Researcher: The target is an XRE family transcriptional regulator from Bacilli, possibly just one domain, and the binder is a nanobody.

Target sequence: MNKTIGKNITTRRHQLKMTQEQLAELSNLSVNYISKIERGTTPNISAKTLYRLAKGLNVPMENLLKEETTYTTNIGPYQQQLETFLNQYPREEAEQLSKSILKLLKSQLPITKES

Starting design: QVKLEESGGGLVQAGGSLRLSCAASGSLSSNYDMGWFRQAPGKEREFVADISLSDGSTYYADSVKGRFTIYRDNYKNTVYLQMNSLKPEDTAVYYCNAGGPYRGDDYWGQGTQVTVSS

Computed backbone of the complex, before any changes:
Amino acid sequence: MNKTIGKNITTRRHQLKMTQEQLAELSNLSVNYISKIERGTTPNISAKTLYRLAKGLNVPMENLLKEETTYTTNIGPYQQQLETFLNQYPREEAEQLSKSILKLLKSQLPITKES
Amino acid sequence: QVKLEESGGGLVQAGGSLRLSCAASGSLSSNYDMGWFRQAPGKEREFVADISLSDGSTYYADSVKGRFTIYRDNYKNTVYLQMNSLKPEDTAVYYCNAGGPYRGDDYWGQGTQVTVSS
């Protein structure tokens, strides 16, 4: 999560052609701290800090939290919502929930097997 | 206020070594980090290495890992950067930095030139 936030900050800052010094000024944070956040070495980023960065980068705070989707396929909004919901849980719990969902779906929806 | 004074820069041949020093005068919070950034001509300033004043944890840029070592001397309020196996791309002005999270807690030295010749 902290590496995702750092990557999103770096990406947005470069989109704006903004230096770390300029972001530091706009967010009222130190260059040192922004550098740490971008490197993903800050263990806890407060909501206040994230809000300051989002203002400086002129994006909603939620855009800094999003993980980039690497799929080239377009999944629909409900598939996206399901993924987002499951990501709220620790990985082990998310996997258990996913297994239960798959079992239910397989029992209700026949899948055409290729052979 | 805190003042940072760098020393140890200079001209060195590729493969050589230098040790940079940064002495802090004044009171530093134990919640601060101290470290080094560098800026080559025509490039943005980039992070090199830092050390936490609270627990001594160190972090390095990927481009310097295994070649540079940061450490401190608590008695003198001084941080050192040992630079080994220097390359021409390490040529830059090296800036010492100390600070916490907010803009008012961000201190910089004047910089020391490191030039690595082939």

How does it sit?

Modeller: Every structure and binding effect described here is computed, not measured. Numbering runs sequentially along each chain, without an antibody scheme.

The binder's CDR3 follows the target's Asn28–Ser30 loop and the next helix, hydrogen-bonding to Ser30, Val31 and Asn32. Binder Asp33 and Asp50 form salt bridges with target Lys36 and Arg39. In the framework, Glu44 and Arg45 pair with target Arg13 and Glu21, while Phe37, Phe47 and Trp108 pack against target Ser35, Arg39 and Val31.

Researcher: Each variant edits the incumbent, the best binder so far. What about aspartate 50 to asparagine, in CDR2?

Modeller: It is predicted to be tolerated, and the incumbent stays. The neutral amide gives up the salt bridge and only grazes target Asn32 and Arg39, so that charge pair seems dispensable here.

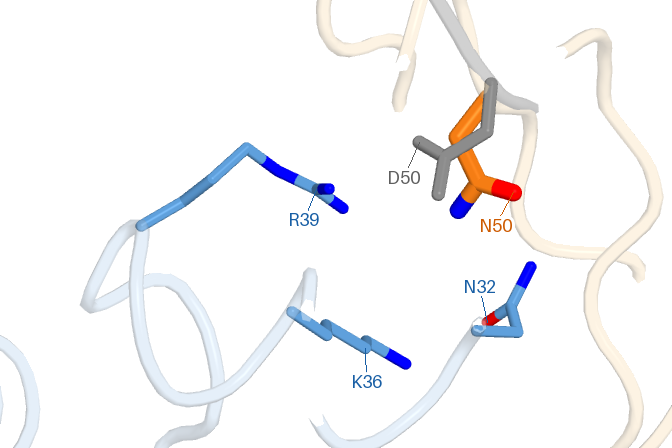
Aspartate 50 to asparagine beside target Asn32, Lys36 and Arg39, with the old side chain gray, the new one orange and target residues blue. Only one of the repeated predictions is pictured each time, with dashes for its possible hydrogen bonds; the discussion ignores those that don't recur across predictions.

Researcher: Aspartate 33 to glycine in CDR1, with asparagine 97 to leucine in CDR3?

Modeller: Predicted binding is weaker. Glycine cannot reach target Lys36 as aspartate does, and leucine cannot replace asparagine's hydrogen bond to target Asn32. Either might matter, but the variant has no reliable pose.

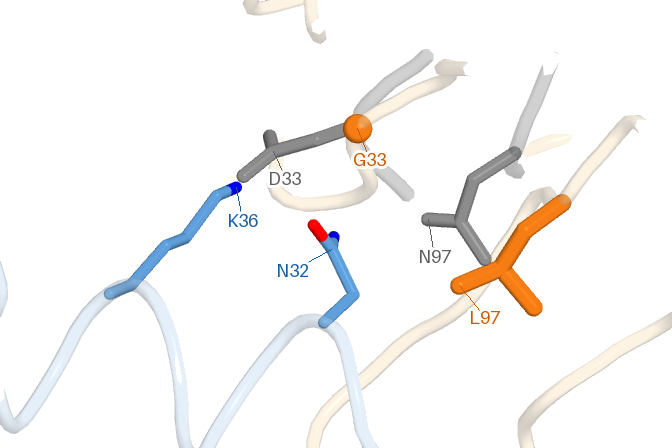
Aspartate 33 to glycine and asparagine 97 to leucine, with target Asn32 and Lys36.

Researcher: Within CDR3, glycine 99 to tyrosine, tyrosine 102 to phenylalanine and arginine 103 to methionine?

Modeller: That variant is less likely to bind, by the model. In the incumbent, Gly99 brushes target Asn32, Tyr102 rests on Leu29 and Arg52, and Arg103 on Glu25 and Asn28. A ring replacing glycine could crowd the loop, but the placement is too uncertain to blame any one edit.

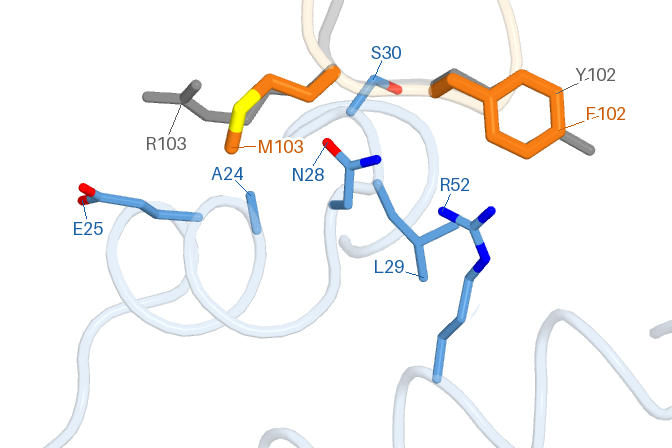
Arginine 103 to methionine and tyrosine 102 to phenylalanine, with target Glu25, Asn28, Leu29 and Arg52.

Researcher: Proline 101 to glutamine, in the same loop?

Modeller: Predicted binding is stronger, and this becomes the incumbent. Both residues make a backbone-to-backbone hydrogen bond with target Ser30 and pack against target Tyr33, so those contacts don't explain it. Removing proline's ring may let the loop settle more comfortably.

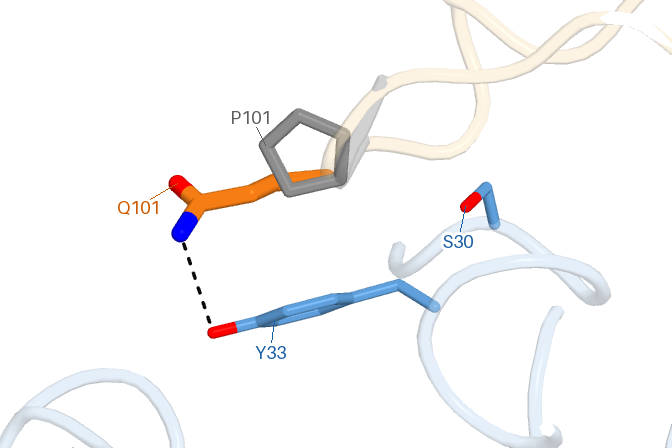
Proline 101 to glutamine, with target Ser30 and Tyr33.

Researcher: Glycine 99 to serine and glycine 100 to serine?

Modeller: The pair is predicted to be harmful. The incumbent's Gly99 lies near target Asn32, and Gly100's backbone bonds to target Ser30; the variant cannot be placed with confidence. Glycine allows tight approaches and unusual backbone angles, which this stretch may need.

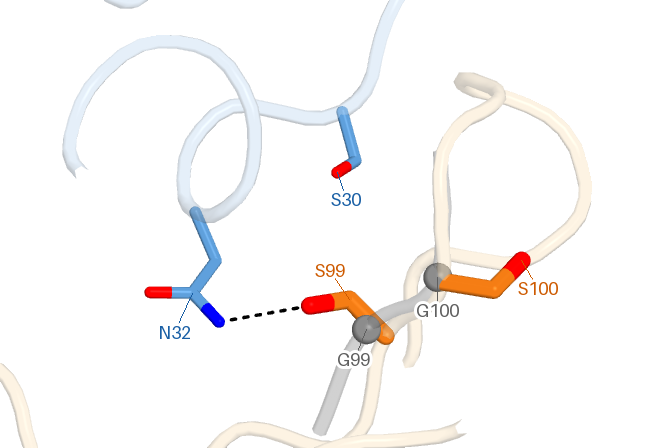
Glycine 100 to serine and glycine 99 to serine, with target Ser30 and Asn32.

Researcher: Tyrosine 102 to glutamate?

Modeller: It is predicted to be harmless, but is not kept. Ring packing on target Leu29 and Arg52 gives way to a salt bridge with Arg52, while binder Arg103 picks up Leu29. The exchange appears roughly even.

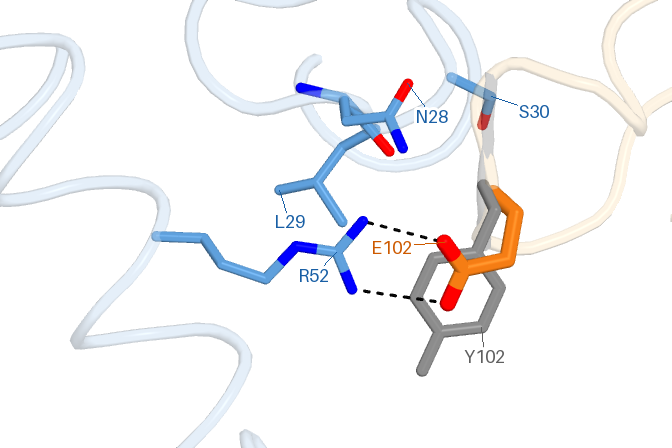
Tyrosine 102 to glutamate, with target Leu29 and Arg52.

Researcher: Aspartate 33 to phenylalanine?

Modeller: Predicted binding is about the same, so the incumbent stands. The ring lies against target Lys36, whose long hydrocarbon stem suits such packing. Binder Asp50 takes over the salt bridge to that lysine, plausibly compensating for the lost charge.

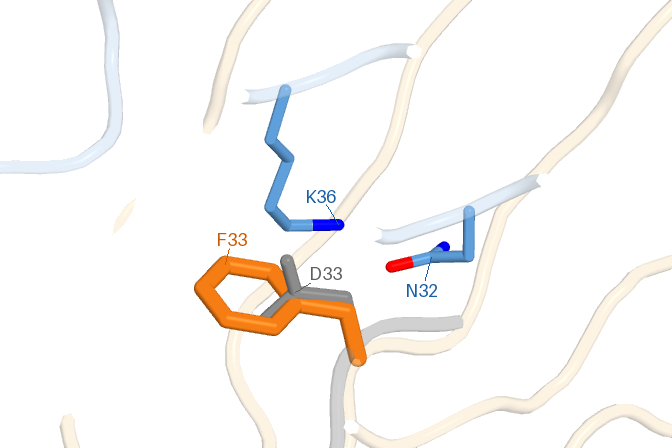
Aspartate 33 to phenylalanine, with target Asn32 and Lys36.

Researcher: Tyrosine 102 to isoleucine, arginine 103 to leucine and aspartate 106 to tyrosine?

Modeller: This is a large predicted loss, with no dependable pose. The first two positions cover the target's Asn28–Leu29 stretch. CDR3's Asp106 sits against target Ser30 and accepts a hydrogen bond from Val31's backbone. A bulky ring may fit poorly in that carboxylate's place, though the edits cannot be separated.

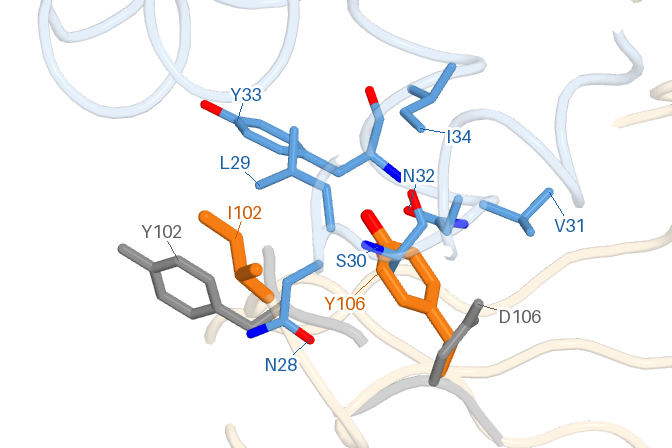
Aspartate 106 to tyrosine and tyrosine 102 to isoleucine, laid onto the earlier design's pose, with target Leu29, Ser30 and Val31.

Researcher: Aspartate 50 to serine, glycine 99 to glutamate and tyrosine 102 to valine?

Modeller: The model rates this far less likely to bind and leaves its position unresolved. The old residues touch target Arg39, Asn32, and Leu29 with Arg52, respectively. Positions 50 and 102 have each accepted a different substitution, so suspicion falls on Gly99, without proof.

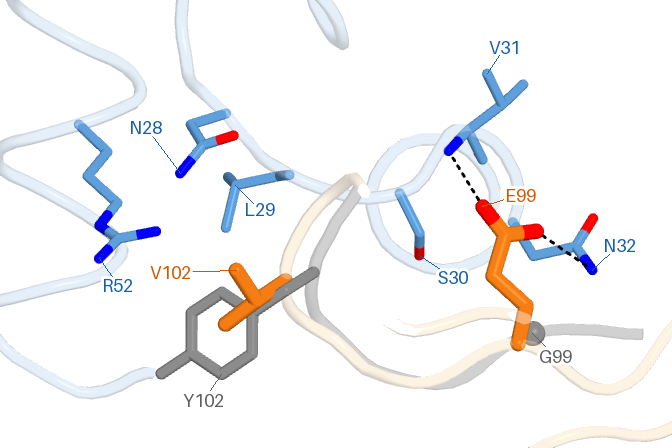
Tyrosine 102 to valine and glycine 99 to glutamate, with target Leu29, Asn32 and Arg52.

Researcher: Aspartate 33 to phenylalanine, arginine 103 to leucine and aspartate 106 to glutamate?

Modeller: Together they give a large predicted gain and a new incumbent. Phe33 again packs on target Lys36, which pairs with binder Asp50. Leu103 keeps arginine's packing on target Glu25 and Asn28, and its backbone bond to Asn28. The longer Glu106 hydrogen-bonds to the backbone of target Asn32 as well as Val31, at the start of a helix, where exposed backbone NH groups welcome a carboxylate. Binder Phe37 also gains contact with Asn32, and Gln101 bonds further with target Ser30.

Researcher: Which edit deserves the credit?

Modeller: None is isolated as the cause. Phe33 alone makes little difference, and Leu103 also appears in a much poorer variant, so Glu106 is a plausible contributor, perhaps only in combination.

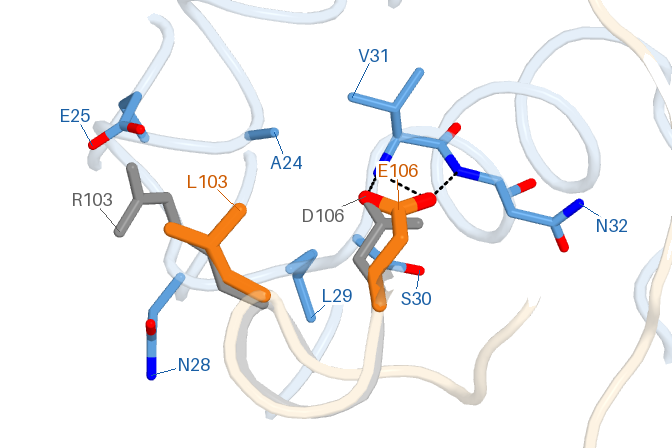
Arginine 103 to leucine and aspartate 106 to glutamate, with target Glu25, Asn28, Val31 and Asn32.

Researcher: Glutamine 101 to methionine and leucine 103 to tyrosine?

Modeller: These are predicted to be damaging. Met101 preserves glutamine's contacts, and Tyr103 extends its packing to target Ala24 and Leu29, but binder Phe37 loses target Asn32. The larger ring might shift the fit; touching more residues need not help.

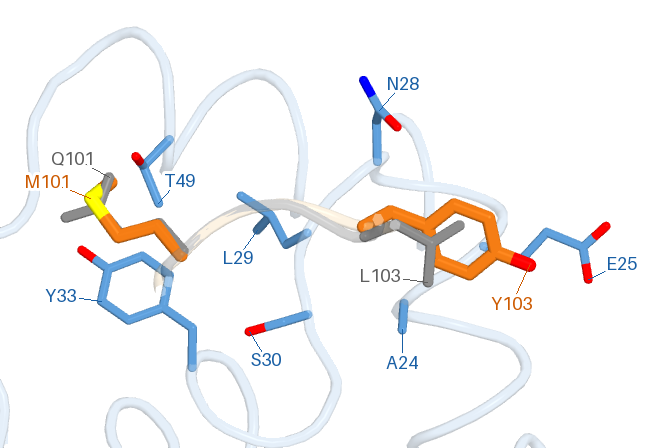
Leucine 103 to tyrosine and glutamine 101 to methionine, with target Ala24, Leu29, Ser30 and Tyr33.

Researcher: Tyrosine 59 to glutamate in CDR2, with aspartate 105 to glutamate in CDR3?

Modeller: The pair is predicted to be advantageous, and both are carried forward. Tyr59 has no stable contact in the incumbent, whereas Glu59 forms salt bridges with target Lys36 and Arg39 and both packs against and hydrogen-bonds to Thr41. Position 105 makes no lasting contact either way. An acid meeting this positive patch is the likelier explanation, though Glu59 is not tried alone.

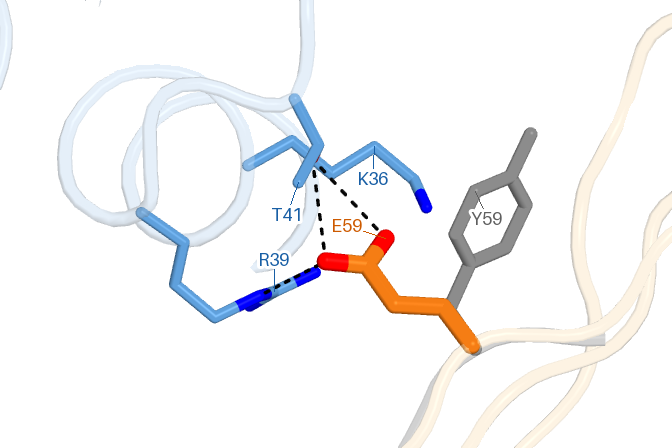
Tyrosine 59 to glutamate, with target Lys36, Arg39 and Thr41.

Researcher: Glycine 104 to arginine, in CDR3?

Modeller: Predicted binding is much weaker. Glycine has no regular partner, while arginine touches target Asn28 and forms a salt bridge with Glu25. However, binder Gln101 loses its backbone bonds to target Ser30, and Phe37 loses target Asn32. The added side chain seems to unseat the loop.

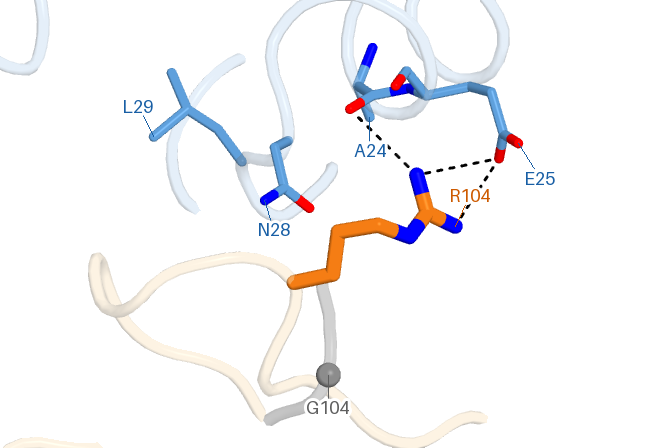
Glycine 104 to arginine, with target Glu25 and Asn28.

Researcher: Aspartate 50 to proline?

Modeller: A large predicted loss follows, and no pose is trustworthy. By now Asp50 hydrogen-bonds to target Asn32 and pairs with Lys36. Proline can do neither. Since asparagine is tolerated in the starting design, distortion of the binder's strand may matter beyond the lost charge.

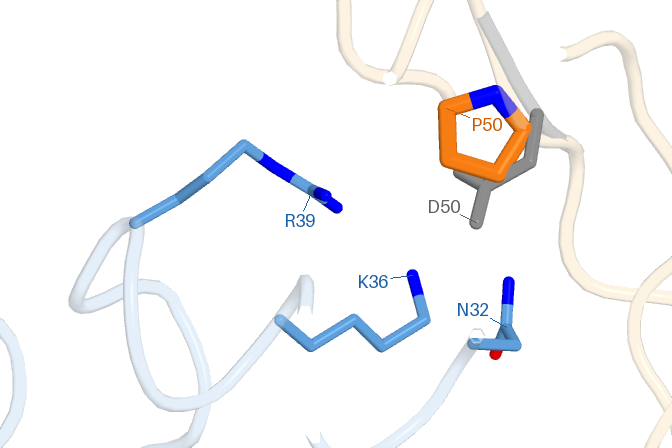
Aspartate 50 to proline, laid onto the earlier design's pose, with target Asn32, Lys36 and Arg39.

Researcher: Tyrosine 102 to glutamate together with glycine 104 to arginine?

Modeller: The combination is predicted to be harmful. Position 102 leaves target Leu29 to hydrogen-bond with Tyr33 and Ser46, and Arg104 touches target Asn28. Binder Asp50 gains target Arg39, but it and Phe37 lose Asn32, while binder Glu59 loses its bridge to Lys36. Both Arg104 variants disturb contacts at Asn32, suggesting a shared cause.

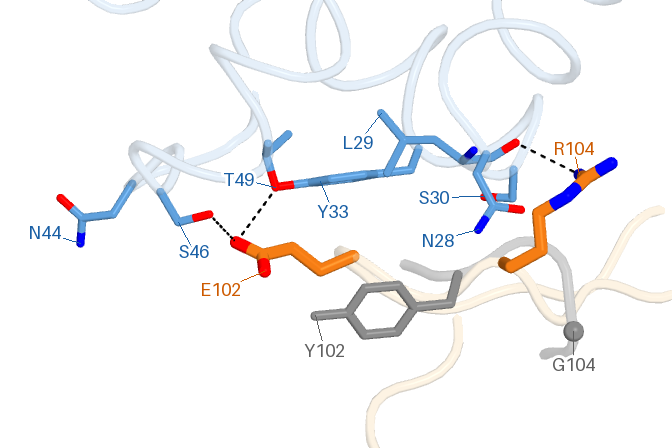
Tyrosine 102 to glutamate and glycine 104 to arginine, with the old binder laid onto the new pose beside target Asn28, Leu29, Tyr33 and Ser46.

Researcher: Serine 54 to glycine, in CDR2?

Modeller: Predicted binding is essentially unchanged, and the incumbent stays. Neither residue makes sustained contact with the target.

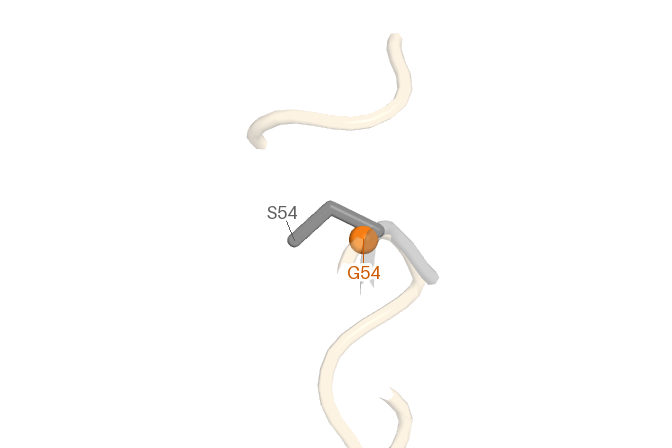
Serine 54 to glycine, with no target residue close enough to draw.

Researcher: Which design is best overall?

Modeller: The one carrying Phe33, Glu59, Gln101, Leu103, Glu105 and Glu106. Its predicted binding is far stronger than the starting design's, with a confidently modelled interface.

Final design: QVKLEESGGGLVQAGGSLRLSCAASGSLSSNYFMGWFRQAPGKEREFVADISLSDGSTEYADSVKGRFTIYRDNYKNTVYLQMNSLKPEDTAVYYCNAGGQYLGEEYWGQGTQVTVSS

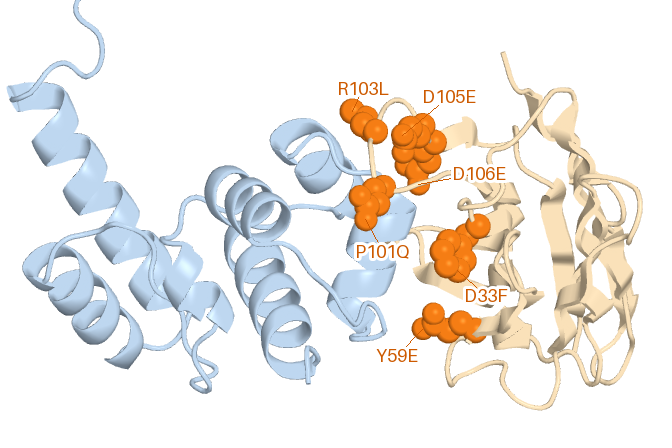
The whole final complex, with the target pale blue, the binder pale orange and side chains that differ from the start as orange spheres.

Researcher: What does this target want from a binder?

Modeller: The predictions favor a CDR3 whose backbone, at 100, 101 and 103, bonds to the target's Asn28–Ser30 loop. Glutamine is preferred to proline at 101, and the best design has leucine at 103 and glutamate at 106, capping the helix at target Val31 and Asn32. They also favor acids at binder 50 and 59 facing the target's Lys36–Arg39 patch, with phenylalanine acceptable at 33. The framework's aromatic Phe37, Phe47 and Trp108 and charged Glu44 and Arg45 complete the interface, though none is varied.

The predictions argue against proline at binder 50 and arginine at 104 and, less firmly because edits come grouped, against replacing Gly99 or Gly100 or putting tyrosine at 103 or 106. Above all, they discourage adding contacts at the expense of those with target Ser30 and Asn32.